# Shaping a minibinder for ComEC/Rec2

We begin with a helical minibinder of 93 residues that has no settled place on its target: the prediction cannot say reliably how the two fit together. That target is the DNA internalization-related competence protein ComEC/Rec2 from Enterococcus faecalis, possibly just one domain of it.

Here is the target: MINSKYLSPIGIVAMIDVGQGDSLFIQAPFHRKNTLIDTGGRLSFDKEAWRKRKNSRSGAEYSVIPFLKSQGVKRLDEVIITHAHEDHFGDLLAIAQKVPISVLYFPKGAAEANFSFHQVLKQLQKSGTDCRPILAPKRINGPVSFQILSPNKSSIGGNNDSIVFSTQLGGRHFLFTGDLEAEGEEQVLARYPQLKIDILKVGHHGSKTSSTKRFIKQLNPREALISAGLNNRFKHPHQETLATLEEQKINYYRTDLQGMIYYQWLPWQGLSKAKFVKEQD

And here is our starting design: DPDKEFERFLERLAKILRKNGISDREIEGLKEFLRELYDEHGDDDGDDGYRILVAEVKALLKELVVQHGLSDKARKELQEAFDDWKQYFRKAR

Predicted complex (target, then binder):
Amino acid sequence: MINSKYLSPIGIVAMIDVGQGDSLFIQAPFHRKNTLIDTGGRLSFDKEAWRKRKNSRSGAEYSVIPFLKSQGVKRLDEVIITHAHEDHFGDLLAIAQKVPISVLYFPKGAAEANFSFHQVLKQLQKSGTDCRPILAPKRINGPVSFQILSPNKSSIGGNNDSIVFSTQLGGRHFLFTGDLEAEGEEQVLARYPQLKIDILKVGHHGSKTSSTKRFIKQLNPREALISAGLNNRFKHPHQETLATLEEQKINYYRTDLQGMIYYQWLPWQGLSKAKFVKEQD
Amino acid sequence: DPDKEFERFLERLAKILRKNGISDREIEGLKEFLRELYDEHGDDDGDDGYRILVAEVKALLKELVVQHGLSDKARKELQEAFDDWKQYFRKAR
Repeated sequence: MINSKYLSPIGIVAMIDVGQGDSLFIQAPFHRKNTLIDTGGRLSFDKEAWRKRKNSRSGAEYSVIPFLKSQGVKRLDEVIITHAHEDHFGDLLAIAQKVPISVLYFPKGAAEANFSFHQVLKQLQKSGTDCRPILAPKRINGPVSFQILSPNKSSIGGNNDSIVFSTQLGGRHFLFTGDLEAEGEEQVLARYPQLKIDILKVGHHGSKTSSTKRFIKQLNPREALISAGLNNRFKHPHQETLATLEEQKINYYRTDLQGMIYYQWLPWQGLSKAKFVKEQD
Repeated sequence: DPDKEFERFLERLAKILRKNGISDREIEGLKEFLRELYDEHGDDDGDDGYRILVAEVKALLKELVVQHGLSDKARKELQEAFDDWKQYFRKAR
């Protein structure tokens, strides 16, 4: 009988290739906690075609859900929605219909700022999900602990209201930023001048409005992860963002080039090198 | 004494692993992690705590064999050490 995913001592952190949007997954060793951070968005080509040819199937049926099944995930202990934009929460209901969610974290004020997200929360509550608005500072304890660094005020629906959090996986410090932009970056640096990061999830898919030179220079991560869709209409990641990373000699990986990007760790060993689903051409 | 029996198991594992070229640093990290598992589940008077501990130790040993490409002889020695320790828990219930 080959390794059971339920009992595997391997922890995993993965940036799932959802195309447009973000979705990240953290599984603690021995499957003790399964956490999903954002869900990606619904597949959409243009507004007119979307209305005329809309199918009820979600993008999660081709990305997040098959991945969770491949990891033996029977329940998500936690979901974190970093902010209430469609490319981050858009597949939340589709996922919840296939994989029960115990707790959902989201920025305080997000439900008031986004009617569609409010409706999603109501449906999740009816199916038994414990929906928790949060603000920084907050620590979410468990087999993997998260330190919530932002936002510290109720969300008004913007990118800088993204939940920003740090965690230590396999002896390496990760920072997850959602779509945090320059103003939010300055606030995080001001509040946490001693913040130590090894691996950065790049904000806003590599938009030039994020990953300021000061933020990148002060954090000086070894590696950076960029979630972007192939041929996305925003042309993410922007060359300005890539240049900033390259000037600091930071290794970076992109889901539109490598597919899913993941790391593994064993509790008595450190984090693996980055691994990719797609071999580079 | 279950604590003593667990420590004997750890030392037996360490001997097998050292013989097979695994560094002292990795062996000590592994022993400390196994002590943490034991402390987490070993005082649990419920069947679930014991079963979880045994299952987690088994999965860990299987991963060590795969990760280090250990020989069939080493695998058998690890299995024997595990079975002897597991048998003690079964008798001590």

Nobody has measured binding here; every structure and every outcome is computed. In each round we make one swap in the best design so far, which we'll call the baseline, and compare the two.

## Round 1: F33V

Versus the baseline, F33V, in the binder's second helix, is predicted to bind worse. We give up a broad aromatic ring for a small, branched side chain that is less comfortable in a helix. Lost packing surface may be the cost, but neither design docks reliably, so we have no contacts to check. We keep F33.

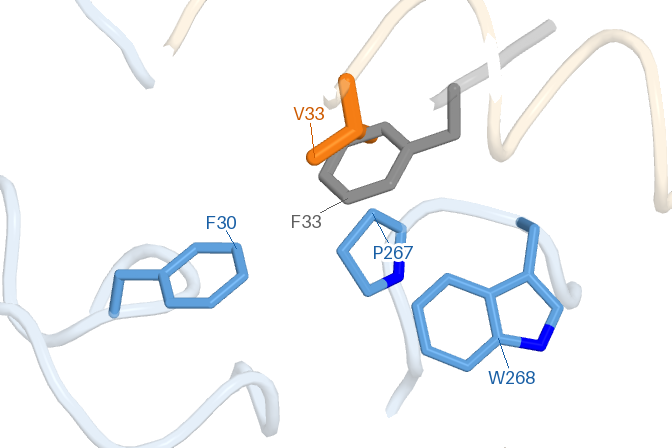
F33V with target F30, P267 and W268, showing the old side chain in gray, the new one in orange and the target's residues in blue. Throughout, dashed lines are the polar contacts of just the one model drawn; the text goes by what most predictions agree on, which may be fewer bonds.

## Round 2: A59V

Modeling suggests that with A59V, in the third helix, the binder loses affinity for the target. Alanine favors helices and fits into tight spaces, whereas valine branches right beside the backbone. Crowding or a less stable helix could be responsible, though the binder's placement is uncertain both before and after. Alanine stays.

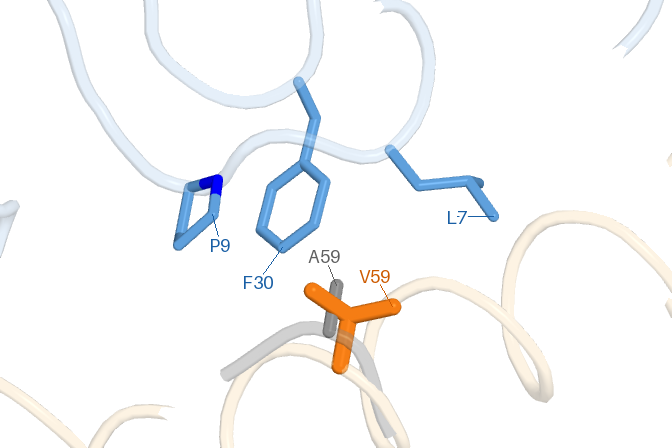
A59V, shown with target L7, P9 and F30.

## Round 3: Q67F

If we make Q67F, farther along the third helix, binding is likely to be poorer. A flexible amide that can form hydrogen bonds becomes a rigid, oily ring. The binder still finds no definite seat, so added hydrophobic surface is apparently not enough here. We leave this swap behind.

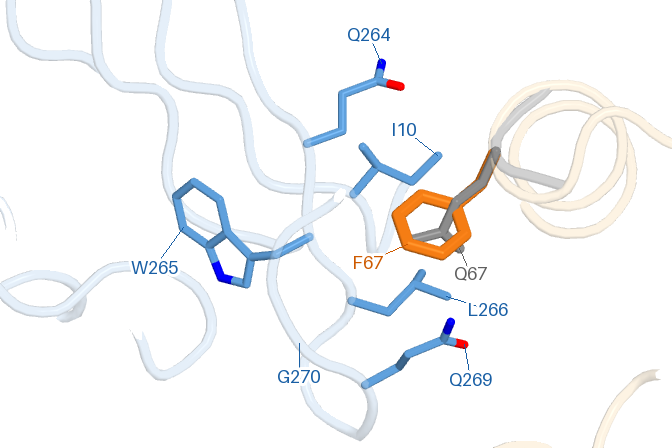
Q67F with the old binder laid onto the new pose, among target residues including I10, W265, L266 and Q269.

## Round 4: E63D

Here's what E63D, also in the third helix, does to this binder: it lowers predicted affinity. The negative charge remains, but the side chain is one carbon shorter, and aspartate is a poorer helix former. With no trustworthy pose for either design, reach and helix stability are only candidate explanations. The baseline keeps its glutamate.

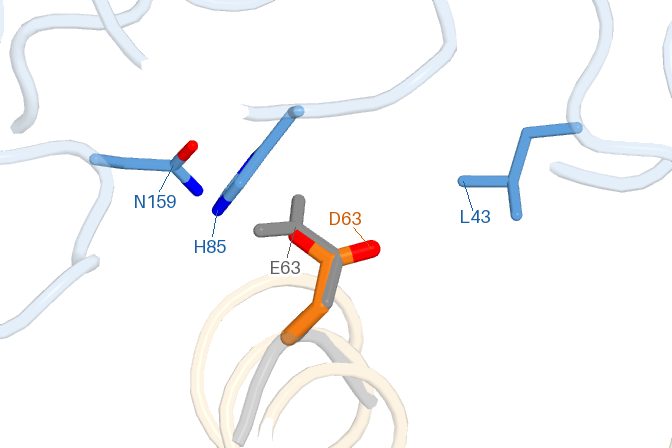
E63D with the old binder laid onto the new pose, alongside target L43, H85 and N159.

## Round 5: H41A

H41A, in the second helix: a probable impairment of binding, according to the prediction. Trimming histidine to a methyl group removes a ring that can both pack and hydrogen bond. We can't tell whether either role matters, because neither version settles onto the target. We retain H41.

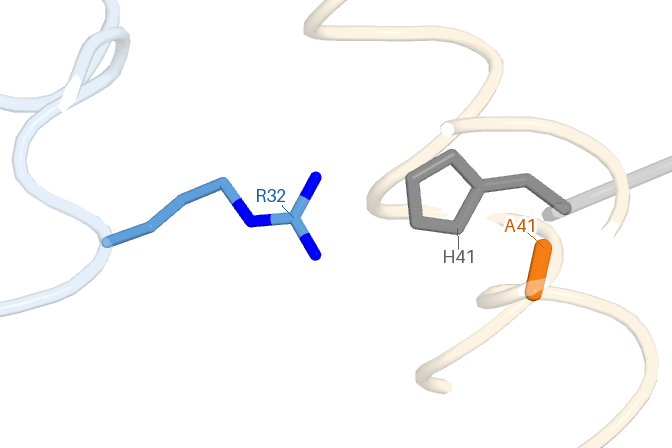
H41A, shown with target R32.

## Round 6: F33L

If F33L goes ahead in the second helix, the baseline is expected to remain the better binder. Leucine is larger than valine and well suited to a helix, yet it too falls short of phenylalanine. That suggests the ring's size or flatness matters, although again there is no dependable interface to inspect. F33 stays.

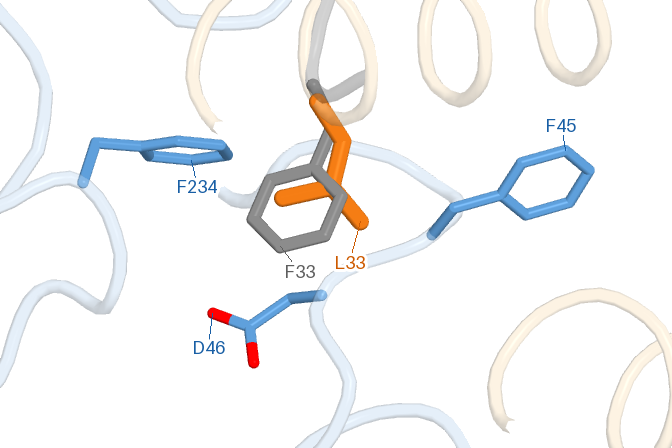
F33L with the old binder superimposed on the new pose, alongside target F45, D46 and F234.

## Round 7: L30F

Set against the baseline, L30F, in the binder's second helix, binds worse in the prediction. The position stays hydrophobic, but a branched side chain becomes a wider, stiffer ring. It may simply be too bulky; the docking is too uncertain in both designs to tell. We keep leucine.

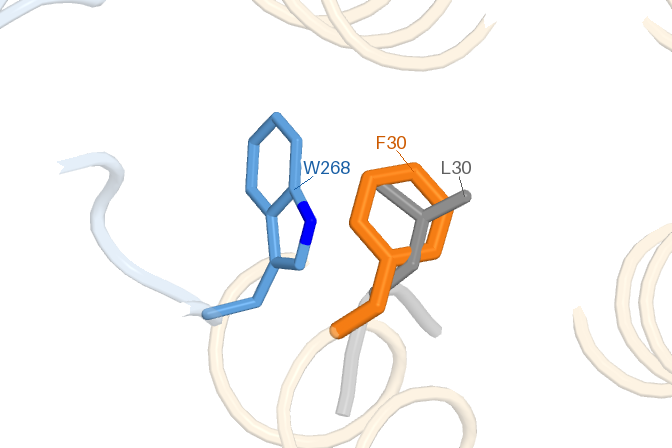
L30F, shown with target W268.

## Round 8: L30Y

Modeling suggests that upon L30Y, at that same position, the binder loses affinity. Tyrosine brings a ring tipped with a hydroxyl, and the binder's placement remains unresolved. Both aromatic replacements have now fared worse, so we might infer a preference for leucine's smaller, aliphatic shape. The baseline is unchanged.

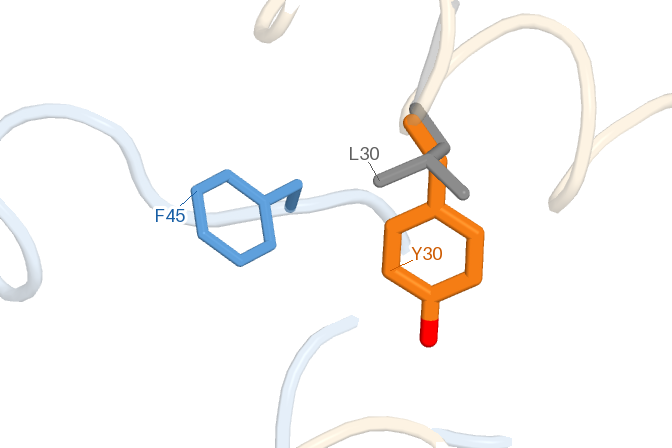
L30Y with the old binder overlaid on the new pose, alongside target F45.

## Round 9: Q67H

If Q67H is made in the third helix, we can expect poorer binding. Unlike phenylalanine, histidine can still hydrogen bond, but both put a ring where glutamine has a slender, flexible chain. Perhaps that shape is the trouble, though neither design gives us contacts we can trust. We are still working from the starting design.

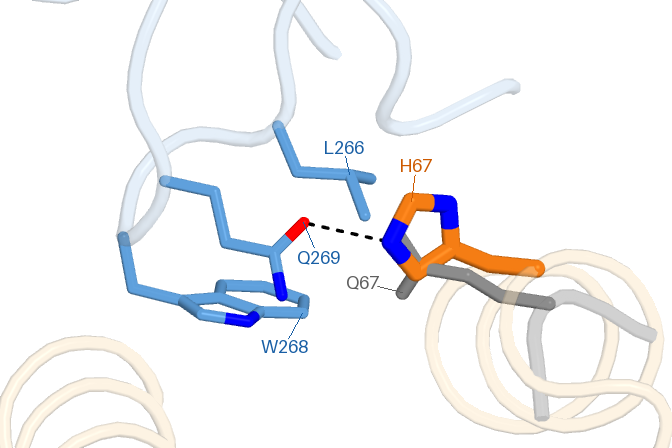
Q67H, shown with target L266, W268 and Q269.

## Round 10: V54L

Here's what V54L, in the third helix, does to this binder: it raises predicted affinity. With valine, the binder has no reliable placement. With leucine we have a pose we can read, yet binder L54 itself makes no consistent contact with the target.

So direct contacts don't explain the gain. Leucine favors helices more than valine does and reaches farther, so it may steady the third helix or improve packing within the binder. We carry V54L forward as the new baseline.

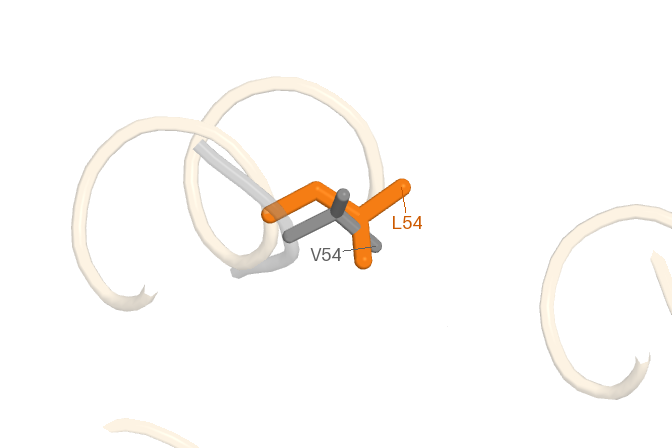
V54L, with no target residue near enough to be drawn.

## Round 11: E56Q

E56Q, two positions along the same helix: a probable improvement in binding, and the predicted gain is large. Before the swap, binder E56 rests against target F30 and forms a salt bridge with target R32. Glutamine, nearly the same shape but uncharged, keeps the contact with target F30 and gives up the bridge.

Now notice what happens around it. Target R32 forms a salt bridge with binder E36, binder L37 comes to lie against that same arginine, and binder I52 meets target I2. In exchange, binder F33 loses its contact with target W268, and binder Q67 its hydrogen bond to target Q269.

Why might removing a salt bridge help? A neutral amide is plausibly easier to shield from water against an aromatic ring, and the arginine still gets an acidic partner, now on the second helix. Q56 joins L54 in the baseline.

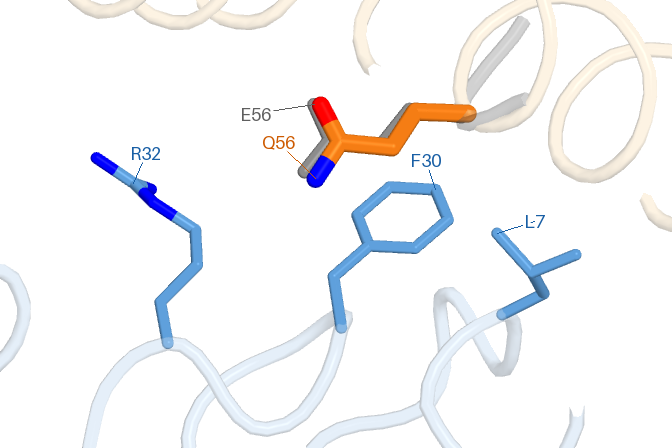
E56Q, shown with target L7, F30 and R32.

## Round 12: D1S

If D1S goes ahead, at the binder's N-terminus, the baseline is predicted to be roughly matched as a binder. Neither aspartate nor serine keeps up any contact with the target from this loop position, which probably explains why losing the charge matters so little. We stay with D1.

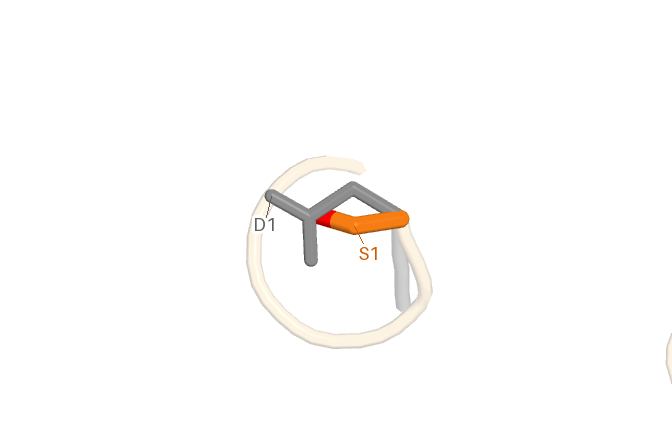
D1S, with no target residue close enough to appear.

## Round 13: D48E

Versus the baseline, D48E, early in the third helix, is predicted to bind about equally well. The aspartate has no lasting contact with the target, while the longer glutamate just grazes target M1. The charge is the same, and so light a touch at the end of a chain presumably adds little. The baseline keeps D48.

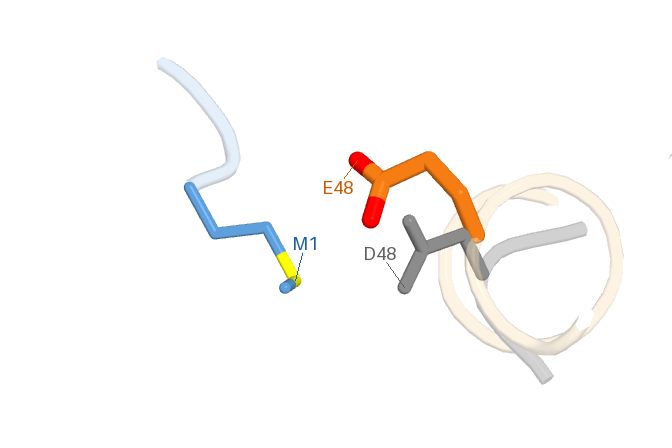
D48E, shown with target M1.

## Round 14: L37Y

Modeling suggests that with L37Y, in the second helix, the binder loses a great deal of affinity. In the baseline, binder L37 nestles against target F30 and R32, where its hydrocarbon surface suits both the phenyl ring and the arginine's carbon stem. With tyrosine, the whole binder no longer docks reliably.

A plausible reading is that the longer, polar-tipped ring doesn't fit there, and disturbs a patch that binder E36 and Q56 also use. We keep L37.

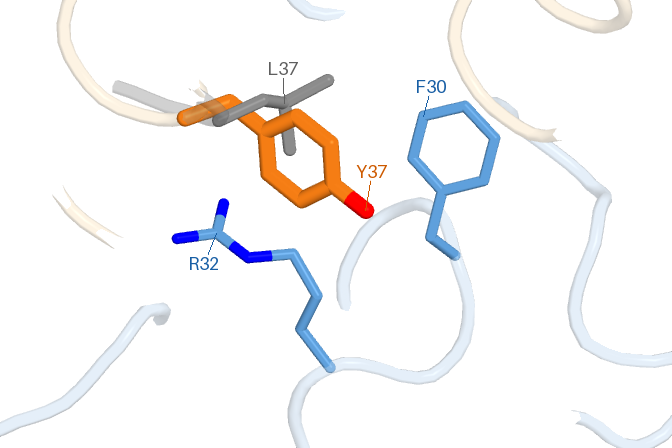
L37Y with the variant laid onto the earlier design's pose, alongside target F30 and R32.

## Round 15: E26Q

If we make E26Q, early in the second helix, binding is expected to be better. Binder E26 lies against target W268 and hydrogen bonds to it, whereas the glutamine only brushes target W268 and Q269. Meanwhile binder H68, on the third helix, gains both a hydrogen bond and packing with that tryptophan.

As in round 11, an acid becomes an amide and a target residue changes partners. The benefit may come from letting the histidine in, since its ring offers tryptophan a flat surface as well as a polar partner. We carry E26Q forward.

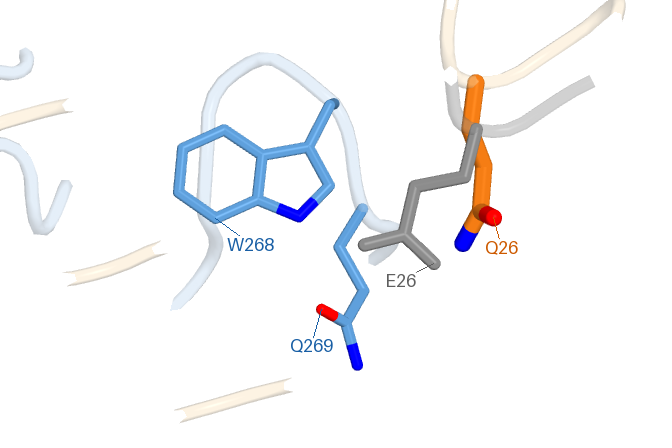
E26Q, shown with target W268 and Q269.

## What this target wants from a binder

The best design overall combines V54L, E56Q and E26Q. It is predicted to bind far better than the starting design, and its modeled interface is well defined.

Here is its sequence: DPDKEFERFLERLAKILRKNGISDRQIEGLKEFLRELYDEHGDDDGDDGYRILLAQVKALLKELVVQHGLSDKARKELQEAFDDWKQYFRKAR

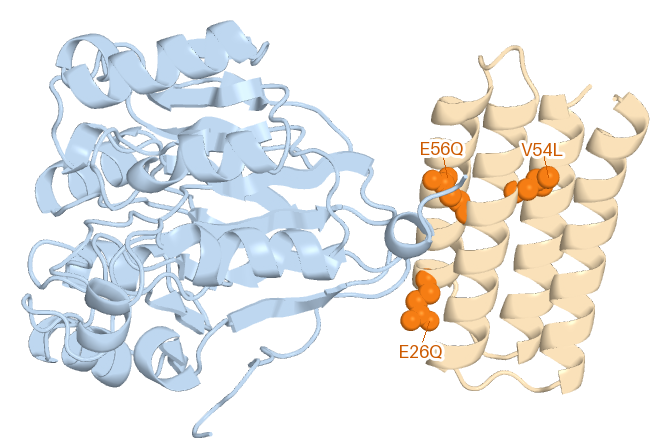
The whole final complex, with the target in pale blue, the binder in pale orange and the side chains that differ from the start as orange spheres.

The predictions favor two binder helices laid across a largely hydrophobic surface made mostly of target loops. Around target W268, they place leucines at binder positions 30, 60 and 64, with binder H68 adding packing and a hydrogen bond. Binder E63 and Q67 lie against target L266 and W268, with E63 also reaching target P9, which suggests that long, flexible side chains suit this edge.

Around target F30, the predictions favor an aromatic ring at binder position 33, which also meets target P29 and P267, leucines at binder 37 and 60, and a neutral amide at binder 56. Target R32 takes its salt bridges from binder E36 and E40, with binder L37 alongside. The small alanines at binder 55 and 59 sit against L7 in a target helix. Several of these positions are never varied, so their preferences rest on the modeled contacts alone. Leucine at binder 54 and glutamine at binder 26 appear to help indirectly.

As for what to avoid in the binder, the predictions argue most strongly against tyrosine at 37 and glutamate at 56, and also against glutamate at 26. More tentatively, because these swaps come before there is a reliable pose, they disfavor rings at 30 and 67, valine at 59, and smaller side chains at 33, 41 and 63. Overall, they favor acids placed toward the target's arginine and snug, mostly uncharged side chains around its aromatic rings.